# Changing a nanobody against UPF0235 protein DRN85_06960

The nanobody covers a surface of its target, UPF0235 protein DRN85_06960, where strands and loops rich in acidic residues lie beside a helix bearing leucine and phenylalanine side chains. All structures and shifts in binding described here come from computation, and none is measured.

Target sequence: MKVIRVRVASNARRDEVLNDGDEFRVYVRAPAVGGKANGAVVKLLAEFFDVRRSGVRIIRGVHSRDKVIEVDA

Starting nanobody: QVQLVESGGGMVQPGGSLRLSCAASGFAFENNKMSWVRRAPGKGPEWVSTINGKTGLLSYAESVEGRFTISRDNAKNTLYLQMNSLKPEDTALYYCAKTRYSGGRWVPDYWGQGTQVTVSS

Predicted structure:
Amino acid sequence: MKVIRVRVASNARRDEVLNDGDEFRVYVRAPAVGGKANGAVVKLLAEFFDVRRSGVRIIRGVHSRDKVIEVDA
Amino acid sequence: QVQLVESGGGMVQPGGSLRLSCAASGFAFENNKMSWVRRAPGKGPEWVSTINGKTGLLSYAESVEGRFTISRDNAKNTLYLQMNSLKPEDTALYYCAKTRYSGGRWVPDYWGQGTQVTVSS
């Protein structure tokens, strides 16, 4: 289990995960509307960490581009 | 800033062994899918081996399977390649590579300067 800090950019040209610094930058094509971006972030990070979607949880920053996320890895 | 520094190369006779190291900094090393790639004289890059983040899943090119072992030490931010039973065709400049996840694929995005491995009698 680990906890990561994530900065999210919605409406991106492609889904992408960058980890070139102290925190992750996560780009999702989904809009920041009705929880769609959060769902895409969880899906993308699950793919990145090779875990089930249930193994990725937003624990802080649900309504913010700056999130704290727990990962079962 | 991302930095990858390979070392441990050298000259060795066929059948010999070498252990390569890659010192990494400037990114979340333990979360990154890391690879070894080699470039023989006059040839393009050839994938050698990959280690997946914390899952520890390993894969190898058929040409090196059973002879090479990839590993990592997250406390030291260091990637390793243990090369046993070396053959002349393993002669190459060896790079460690960082990847990023984009468009549903792992895409190499940074390499070091490489370390030369030469296998000859």

Residues are numbered sequentially along each chain, without an antibody numbering scheme. Every change is in the nanobody, whose binding loops are CDR1, CDR2 and CDR3. Each mutant is made from and compared with the current lead, the best design up to that point.

## p.Gly103Asp

Gly103 in CDR3 forms a backbone-to-backbone hydrogen bond with target Asp15. What happens when it becomes aspartate?

Result: The mutant ranks better and becomes the current lead. Asp103 keeps that bond, adds another to the Asp15 backbone, rests against target Arg14 and forms a salt bridge with target Arg29, though it lies near Asp15's like charge. The new contacts may help, or simply replacing flexible glycine may steady the loop.

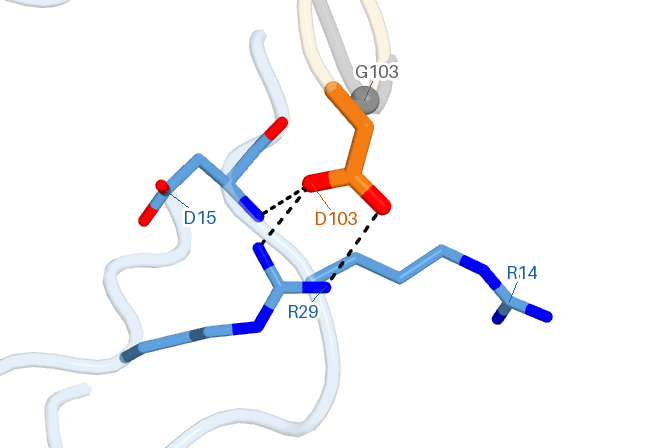
The p.Gly103Asp change beside target Arg14, Asp15 and Arg29, with the old residue in gray, the new side chain in orange and target residues in blue. In every panel, a dashed line is a polar contact in that particular model; the text counts only contacts that most of the models share.

## p.Tyr101Phe

Tyr101 in CDR3 pairs its backbone with target Val17, lies against Leu44, Glu47 and Phe48 of the target helix, and hydrogen-bonds to Glu47. How does phenylalanine compare?

Result: The change is predicted to destabilize the complex, so tyrosine stays. Phe101 preserves the backbone pairing and helix packing and also touches Val17, but it has no hydroxyl to offer Glu47. Losing that hydrogen bond is the likely cost.

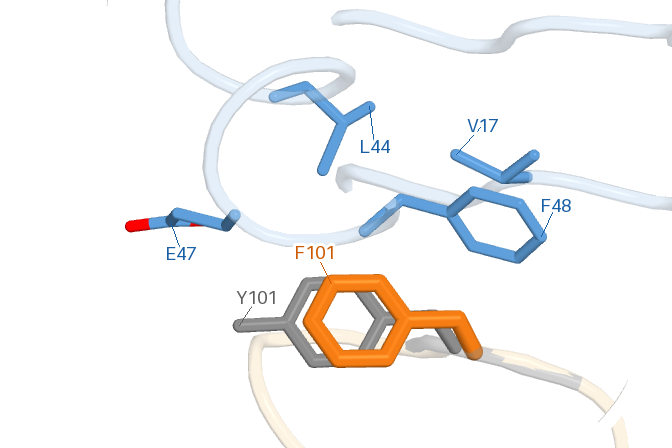
The p.Tyr101Phe change with target Val17, Leu44, Glu47 and Phe48.

## p.Arg100Val

Arg100 in CDR3 makes a salt bridge with target Glu16 and leans on target Leu18. What does valine do here?

Result: It ranks worse and is set aside. Val100 touches both Glu16 and Leu18 but carries no charge, which suggests that nonpolar contact cannot replace the salt bridge on this acidic strand.

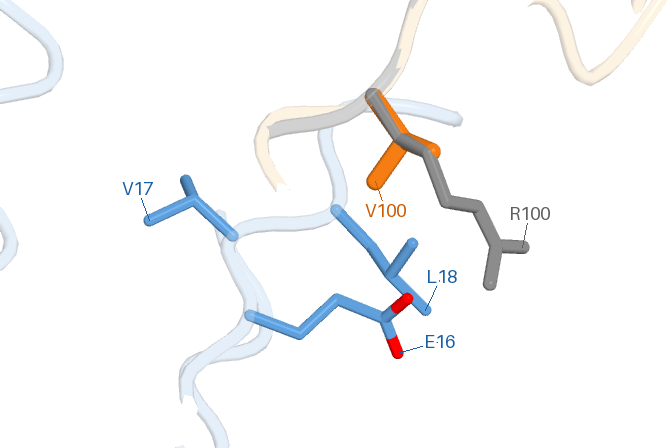
The p.Arg100Val change with target Glu16, Val17 and Leu18.

## p.Tyr101Arg

What if arginine replaces Tyr101, the CDR3 residue linking target Val17 to the target helix?

Result: The mutant ranks far worse, and the current lead stands. No reliable binding arrangement is predicted, so there are no new contacts to interpret. Although arginine could in principle pair with target Glu47, a flexible, charged chain probably fits poorly against target Leu44 and Phe48.

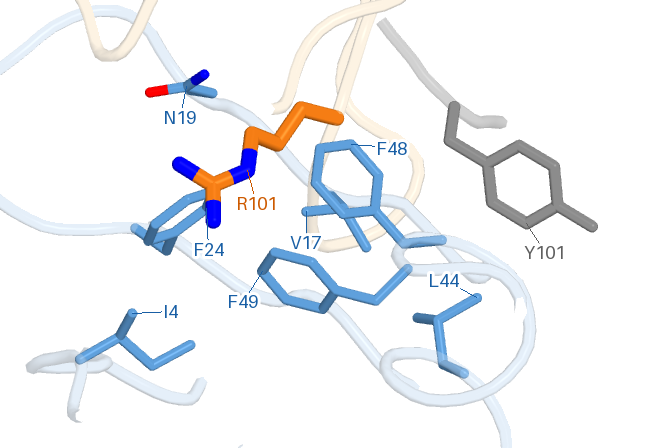
The p.Tyr101Arg change laid onto the current lead's pose, among target residues including Val17, Phe24, Leu44 and Phe48.

## p.Phe27His

In the current lead, Phe27 of CDR1 rests against target Asn19. How does the smaller, more polar ring of histidine fare?

Result: Histidine is predicted to destabilize the complex and is not kept. His27 touches target Gly21 instead. Nanobody Ala28 loses its backbone hydrogen bond to Asn19, and target Phe49 loses contact with nanobody Asn31 while gaining it with nanobody Lys54. Phenylalanine may therefore help hold CDR1 in position.

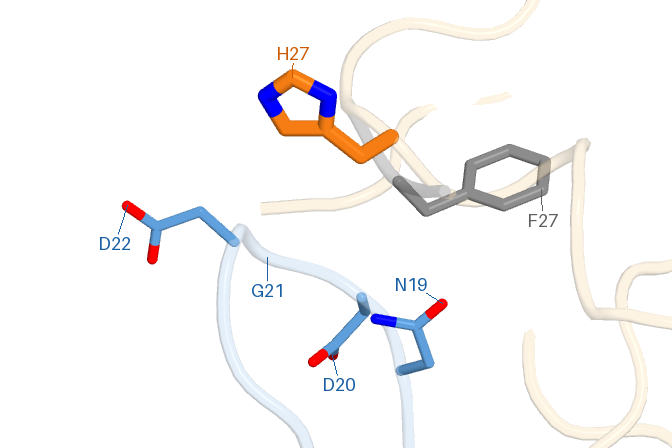
The p.Phe27His change near target Asn19, Asp20, Gly21 and Asp22.

## p.Asp103Glu

Asp103 in CDR3 contacts target Arg14, Asp15 and Arg29. What follows from lengthening it by one carbon, to glutamate?

Result: The ranking is essentially unchanged, and Asp103 stays. Glu103 makes the same contacts, including the salt bridge with Arg29, so this site appears to accommodate either length.

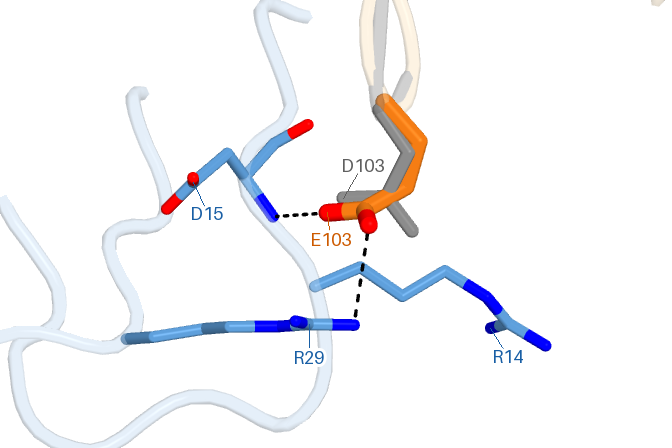
The p.Asp103Glu change with target Arg14, Asp15 and Arg29.

## p.Tyr101Ile

The ring of Tyr101 in CDR3 sits against target Leu44, Glu47 and Phe48. What is the effect of nonpolar, branched isoleucine?

Result: The change is predicted to destabilize the complex greatly and is dropped. The mutant cannot be placed on the target with confidence. Hydrophobic character alone seems insufficient, perhaps because isoleucine lacks the reach, flat face and hydroxyl of tyrosine.

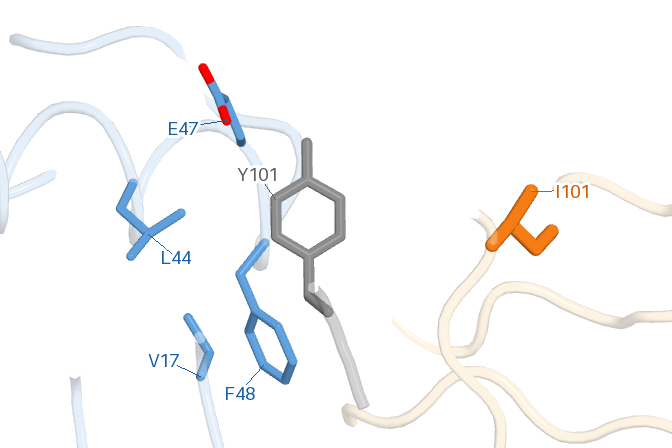
The p.Tyr101Ile change laid onto the current lead's pose, with target Val17, Leu44, Glu47 and Phe48.

## p.Ala28Trp

Ala28 in CDR1 hydrogen-bonds through its backbone to target Asn19. What happens with a much larger tryptophan?

Result: Tryptophan is predicted to stabilize the complex and joins Asp103 in the current lead. Trp28 retains the backbone bond and reaches target Lys2, Phe24 and Phe49. Its broad ring probably covers nonpolar surface that alanine's methyl group is too small to reach.

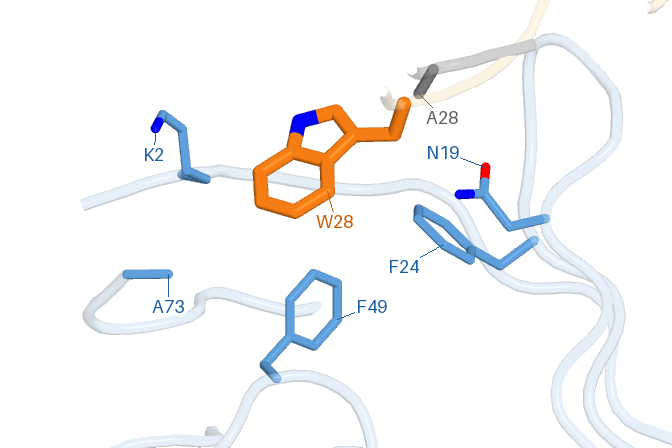
The p.Ala28Trp change with target Lys2, Asn19, Phe24, Phe49 and Ala73.

## p.Ser102Lys

Ser102 in CDR3 touches target Glu16 and hydrogen-bonds to it. How does positively charged lysine do in its place?

Result: This mutant ranks worse, leaving serine in place. Lys102 lies against target Arg14 and Glu16, but the hydrogen bond is gone and no salt bridge replaces it. The long chain probably overshoots a partner that serine meets at close range.

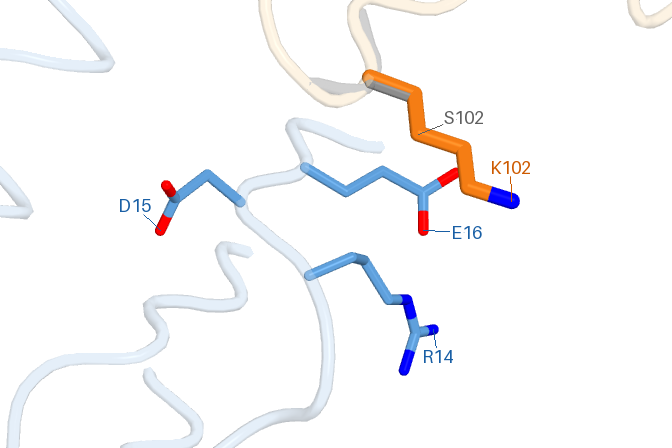
The p.Ser102Lys change with target Arg14, Asp15 and Glu16.

## p.Lys54His

Lys54 in CDR2 hydrogen-bonds to the backbone of target Asp72 and touches target Ala73 at the chain's end. What does histidine do there?

Result: The two designs rank about equally, and Lys54 is retained. His54 still touches Ala73, bonds to the backbone of target Phe49 instead, and rests against Phe49 and target Asp50. One set of contacts seems to be traded for another of similar worth.

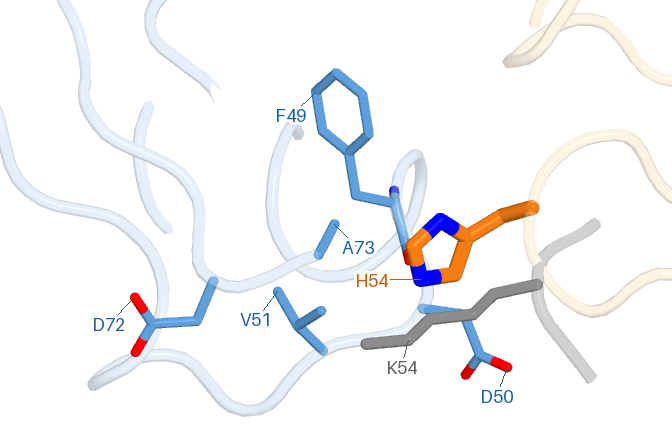
The p.Lys54His change with target Phe49, Asp50, Val51, Asp72 and Ala73.

## p.Ser102Gln

What if Ser102, a CDR3 hydrogen-bond partner of target Glu16, becomes the neutral, polar glutamine?

Result: The change is predicted to destabilize the complex and is not carried forward. Like lysine, Gln102 touches target Arg14 and Glu16 without making the hydrogen bond. Since a charged and a neutral replacement both lose ground, length and bonding geometry are likelier explanations than charge.

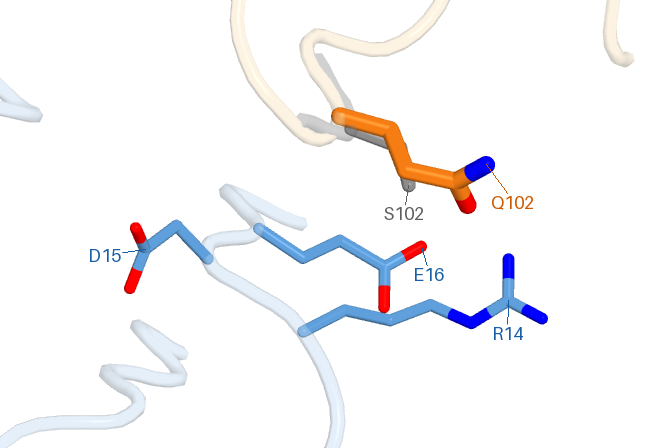
The p.Ser102Gln change with target Arg14, Asp15 and Glu16.

## p.Tyr110Ala

Tyr110, at the end of CDR3, lies against target Asp20 in the current lead. What comes of shortening it to alanine?

Result: The mutant ranks worse, so Tyr110 remains. Ala110 has no lasting contact with the target, and nanobody Lys98 loses its hydrogen bond to the backbone of target Asn19. Nanobody Trp28 gains contacts with Asn19, as does nanobody Lys54 with target Asp50, apparently without making up the loss. The tyrosine ring may brace this part of the interface.

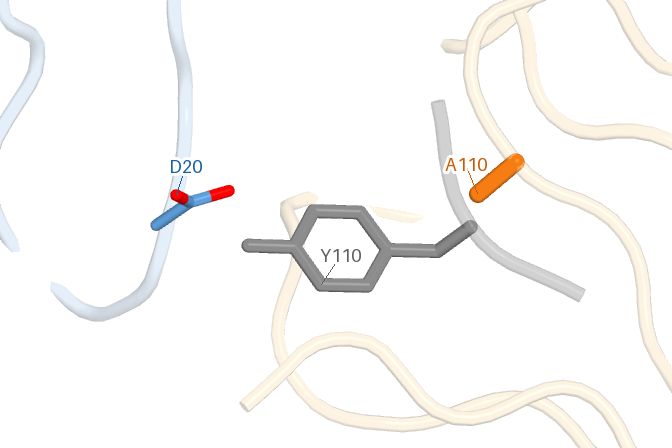
The p.Tyr110Ala change beside target Asp20.

## p.Asn31Leu

Asn31 in CDR1 contacts target Lys2, Phe24 and Phe49 in the starting design but has no consistent partner in the current lead. How does leucine, similar in size and nonpolar, compare?

Result: Leucine ranks better, and the current lead now carries it along with Trp28 and Asp103. Leu31 settles against Lys2, Phe24 and Phe49. Nanobody Trp28 leaves Lys2 to rest on target Asn19 and Asp22, bonding to the latter's backbone. A nonpolar side chain probably suits the two phenylalanines better than an amide does, and the tryptophan's adjustment may contribute.

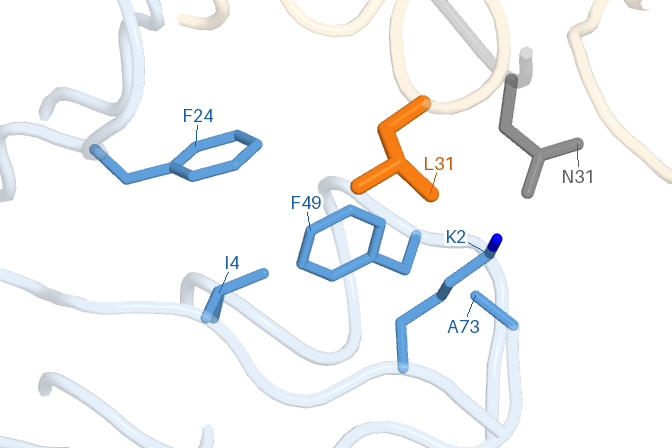
The p.Asn31Leu change with target Lys2, Ile4, Phe24, Phe49 and Ala73.

## p.Tyr101Thr

Tyr101 in CDR3 lies along the target helix and hydrogen-bonds to Glu47 there. What happens with threonine, which also has a hydroxyl?

Result: A large destabilization of the complex is predicted, and tyrosine is kept. The mutant has no dependable modelled position on the target. Threonine is presumably too short to reach Glu47 or fill the space beside target Leu44 and Phe48.

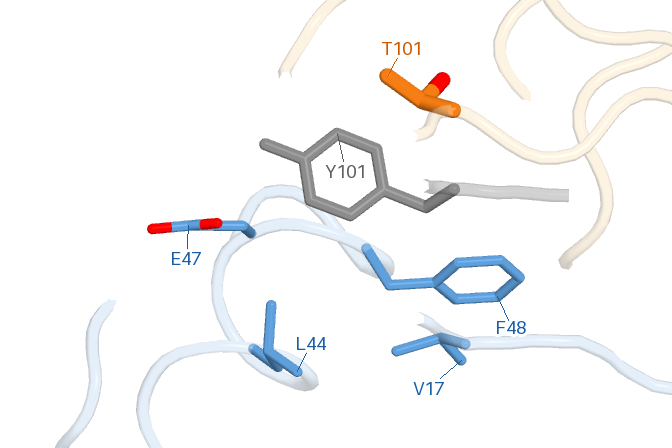
The p.Tyr101Thr change laid onto the current lead's pose, with target Val17, Leu44, Glu47 and Phe48.

## p.Asn32Thr

Asn32 in CDR1 forms a hydrogen bond with target Asn19. What is the effect of threonine, another small polar residue?

Result: It ranks far worse and is discarded. Thr32 still bonds to Asn19, but nanobody Trp28 loses its packing against target Asn19 and Asp22, and nanobody Arg100 its packing against target Glu16. Branching near the backbone may disturb neighboring residues, though the contacts do not fully explain so large a drop.

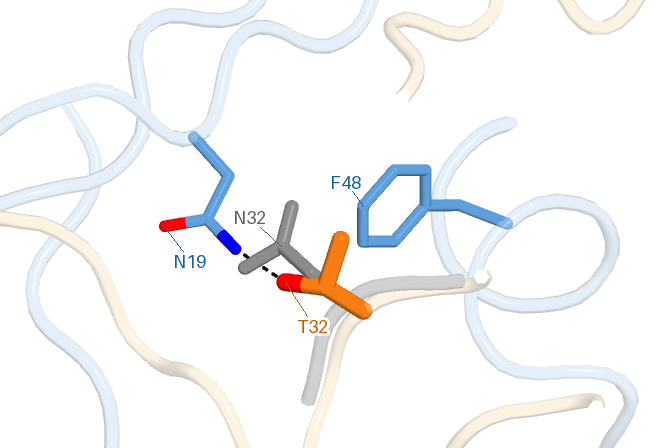
The p.Asn32Thr change with target Asn19 and Phe48.

## p.Leu31Val

Leu31 in CDR1 touches target Lys2, Phe24 and Phe49. How does the shorter valine fare?

Result: Valine is predicted to destabilize the complex, so leucine stays. Val31 keeps all three partners and adds target Phe48. However, nanobody Trp28 gives up target Asp22 for target Lys2 and Ile4, and nanobody Phe27 loses touch with target Asn19. This rearrangement of CDR1 plausibly costs more than the added contacts return.

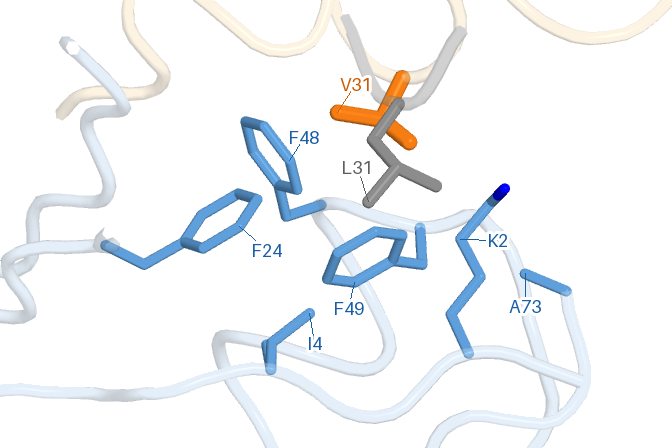
The p.Leu31Val change among target residues including Lys2, Phe24, Phe48 and Phe49.

## p.Glu30Asp

Glu30 in CDR1 forms a salt bridge with target Lys2 in the current lead. What if it is shortened to aspartate?

Result: The ranking holds about level, and Glu30 is kept. Asp30 makes the same salt bridge, perhaps because the flexible lysine can meet an acid of either length.

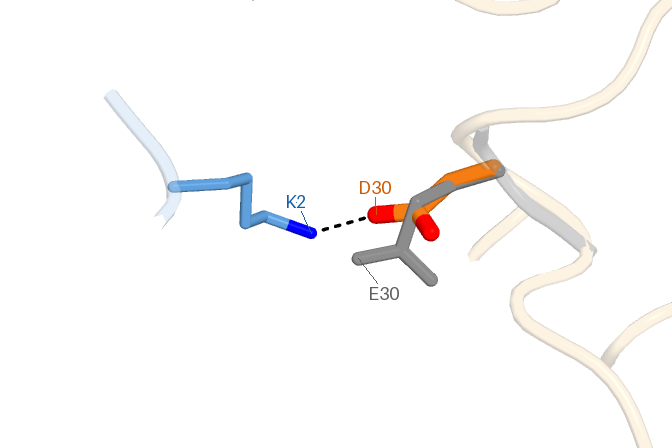
The p.Glu30Asp change beside target Lys2.

## p.Asp103Ala

Asp103 in CDR3 touches target Arg14, bonds to the backbone of target Asp15 and pairs with target Arg29. What does uncharged alanine do here?

Result: The mutant ranks about the same, and the current lead keeps aspartate. Ala103 retains only the backbone pairing with Asp15. Elsewhere, target Asp20 gains a salt bridge with nanobody Lys98 and a like-charged neighbor in nanobody Asp109. The Arg29 salt bridge thus looks dispensable. The earlier gain may owe more to replacing glycine, although the shifts around Asp20 could mask a loss.

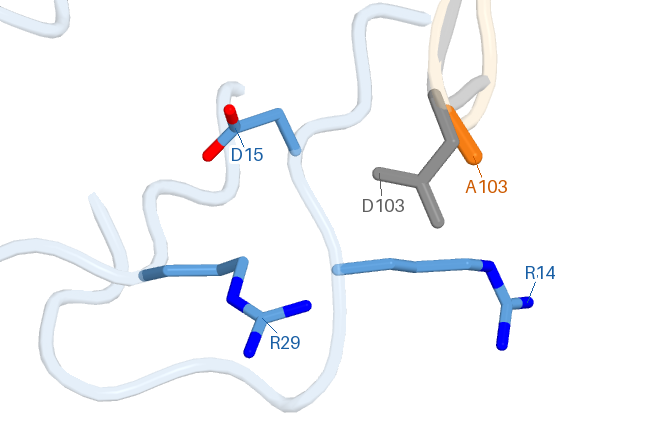
The p.Asp103Ala change with target Arg14, Asp15 and Arg29.

## p.Arg100Val alongside Trp28 and Leu31

Arg100 in CDR3 now rests against target Glu16 and Leu18 and still forms its salt bridge with Glu16. How does valine compare in a nanobody carrying Trp28 and Leu31?

Result: This time the mutant ranks far worse, and arginine stays. Val100 touches only Leu18, and nanobody Tyr110 loses its packing against target Asp20. The missing salt bridge is again the likely cause, and the further lost contacts may explain the steeper fall.

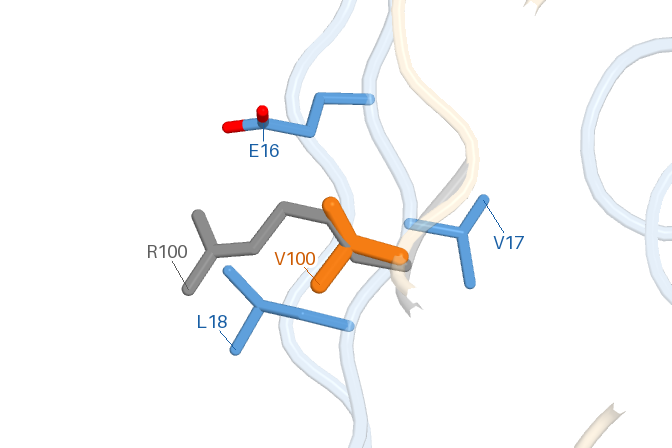
The p.Arg100Val change with target Glu16, Val17 and Leu18.

## The design with p.Ala28Trp, p.Asn31Leu and p.Gly103Asp

The best design overall combines these three changes. It ranks far better than the starting nanobody, and its interface is predicted with confidence.

Final nanobody: QVQLVESGGGMVQPGGSLRLSCAASGFWFELNKMSWVRRAPGKGPEWVSTINGKTGLLSYAESVEGRFTISRDNAKNTLYLQMNSLKPEDTALYYCAKTRYSDGRWVPDYWGQGTQVTVSS

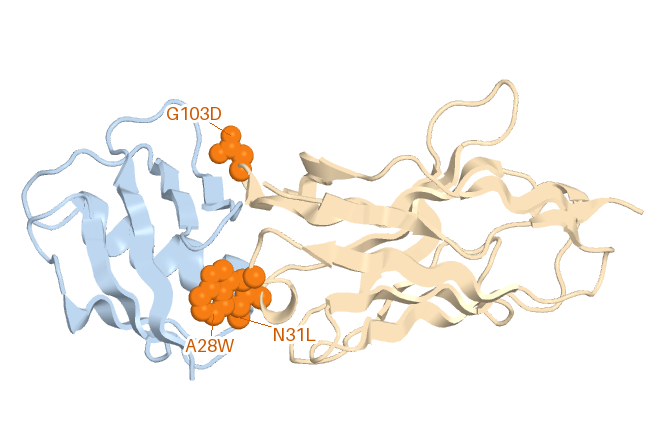
The whole final complex, with the target in pale blue, the nanobody in pale orange and the side chains that differ from the start as orange spheres.

## What does this target want from a binder?

The predictions favor a CDR3 that pairs its backbone with target Asp15 and Val17 and presents tyrosine at position 101, with its ring against the target helix and its hydroxyl at Glu47. Removing the hydroxyl is costly, and arginine, isoleucine or threonine far more so. Target Glu16 is best served by arginine at nanobody position 100 and a short serine at 102. Aspartate ranks above glycine at 103, where glutamate and alanine do about as well as aspartate.

In CDR1, the predictions favor tryptophan at 28 and leucine at 31 over the nonpolar patch around target Phe24 and Phe49. Nanobody Phe27, Asn32 and Tyr110 appear to support the contacts around target Asn19 and Asp20. There is more freedom at position 30, which takes either acid, and at 54, which takes lysine or histidine.

They disfavor valine at 100, long side chains at 102, alanine at 110, and changes that appear to unsettle neighboring contacts, namely histidine at 27, valine at 31 and especially threonine at 32.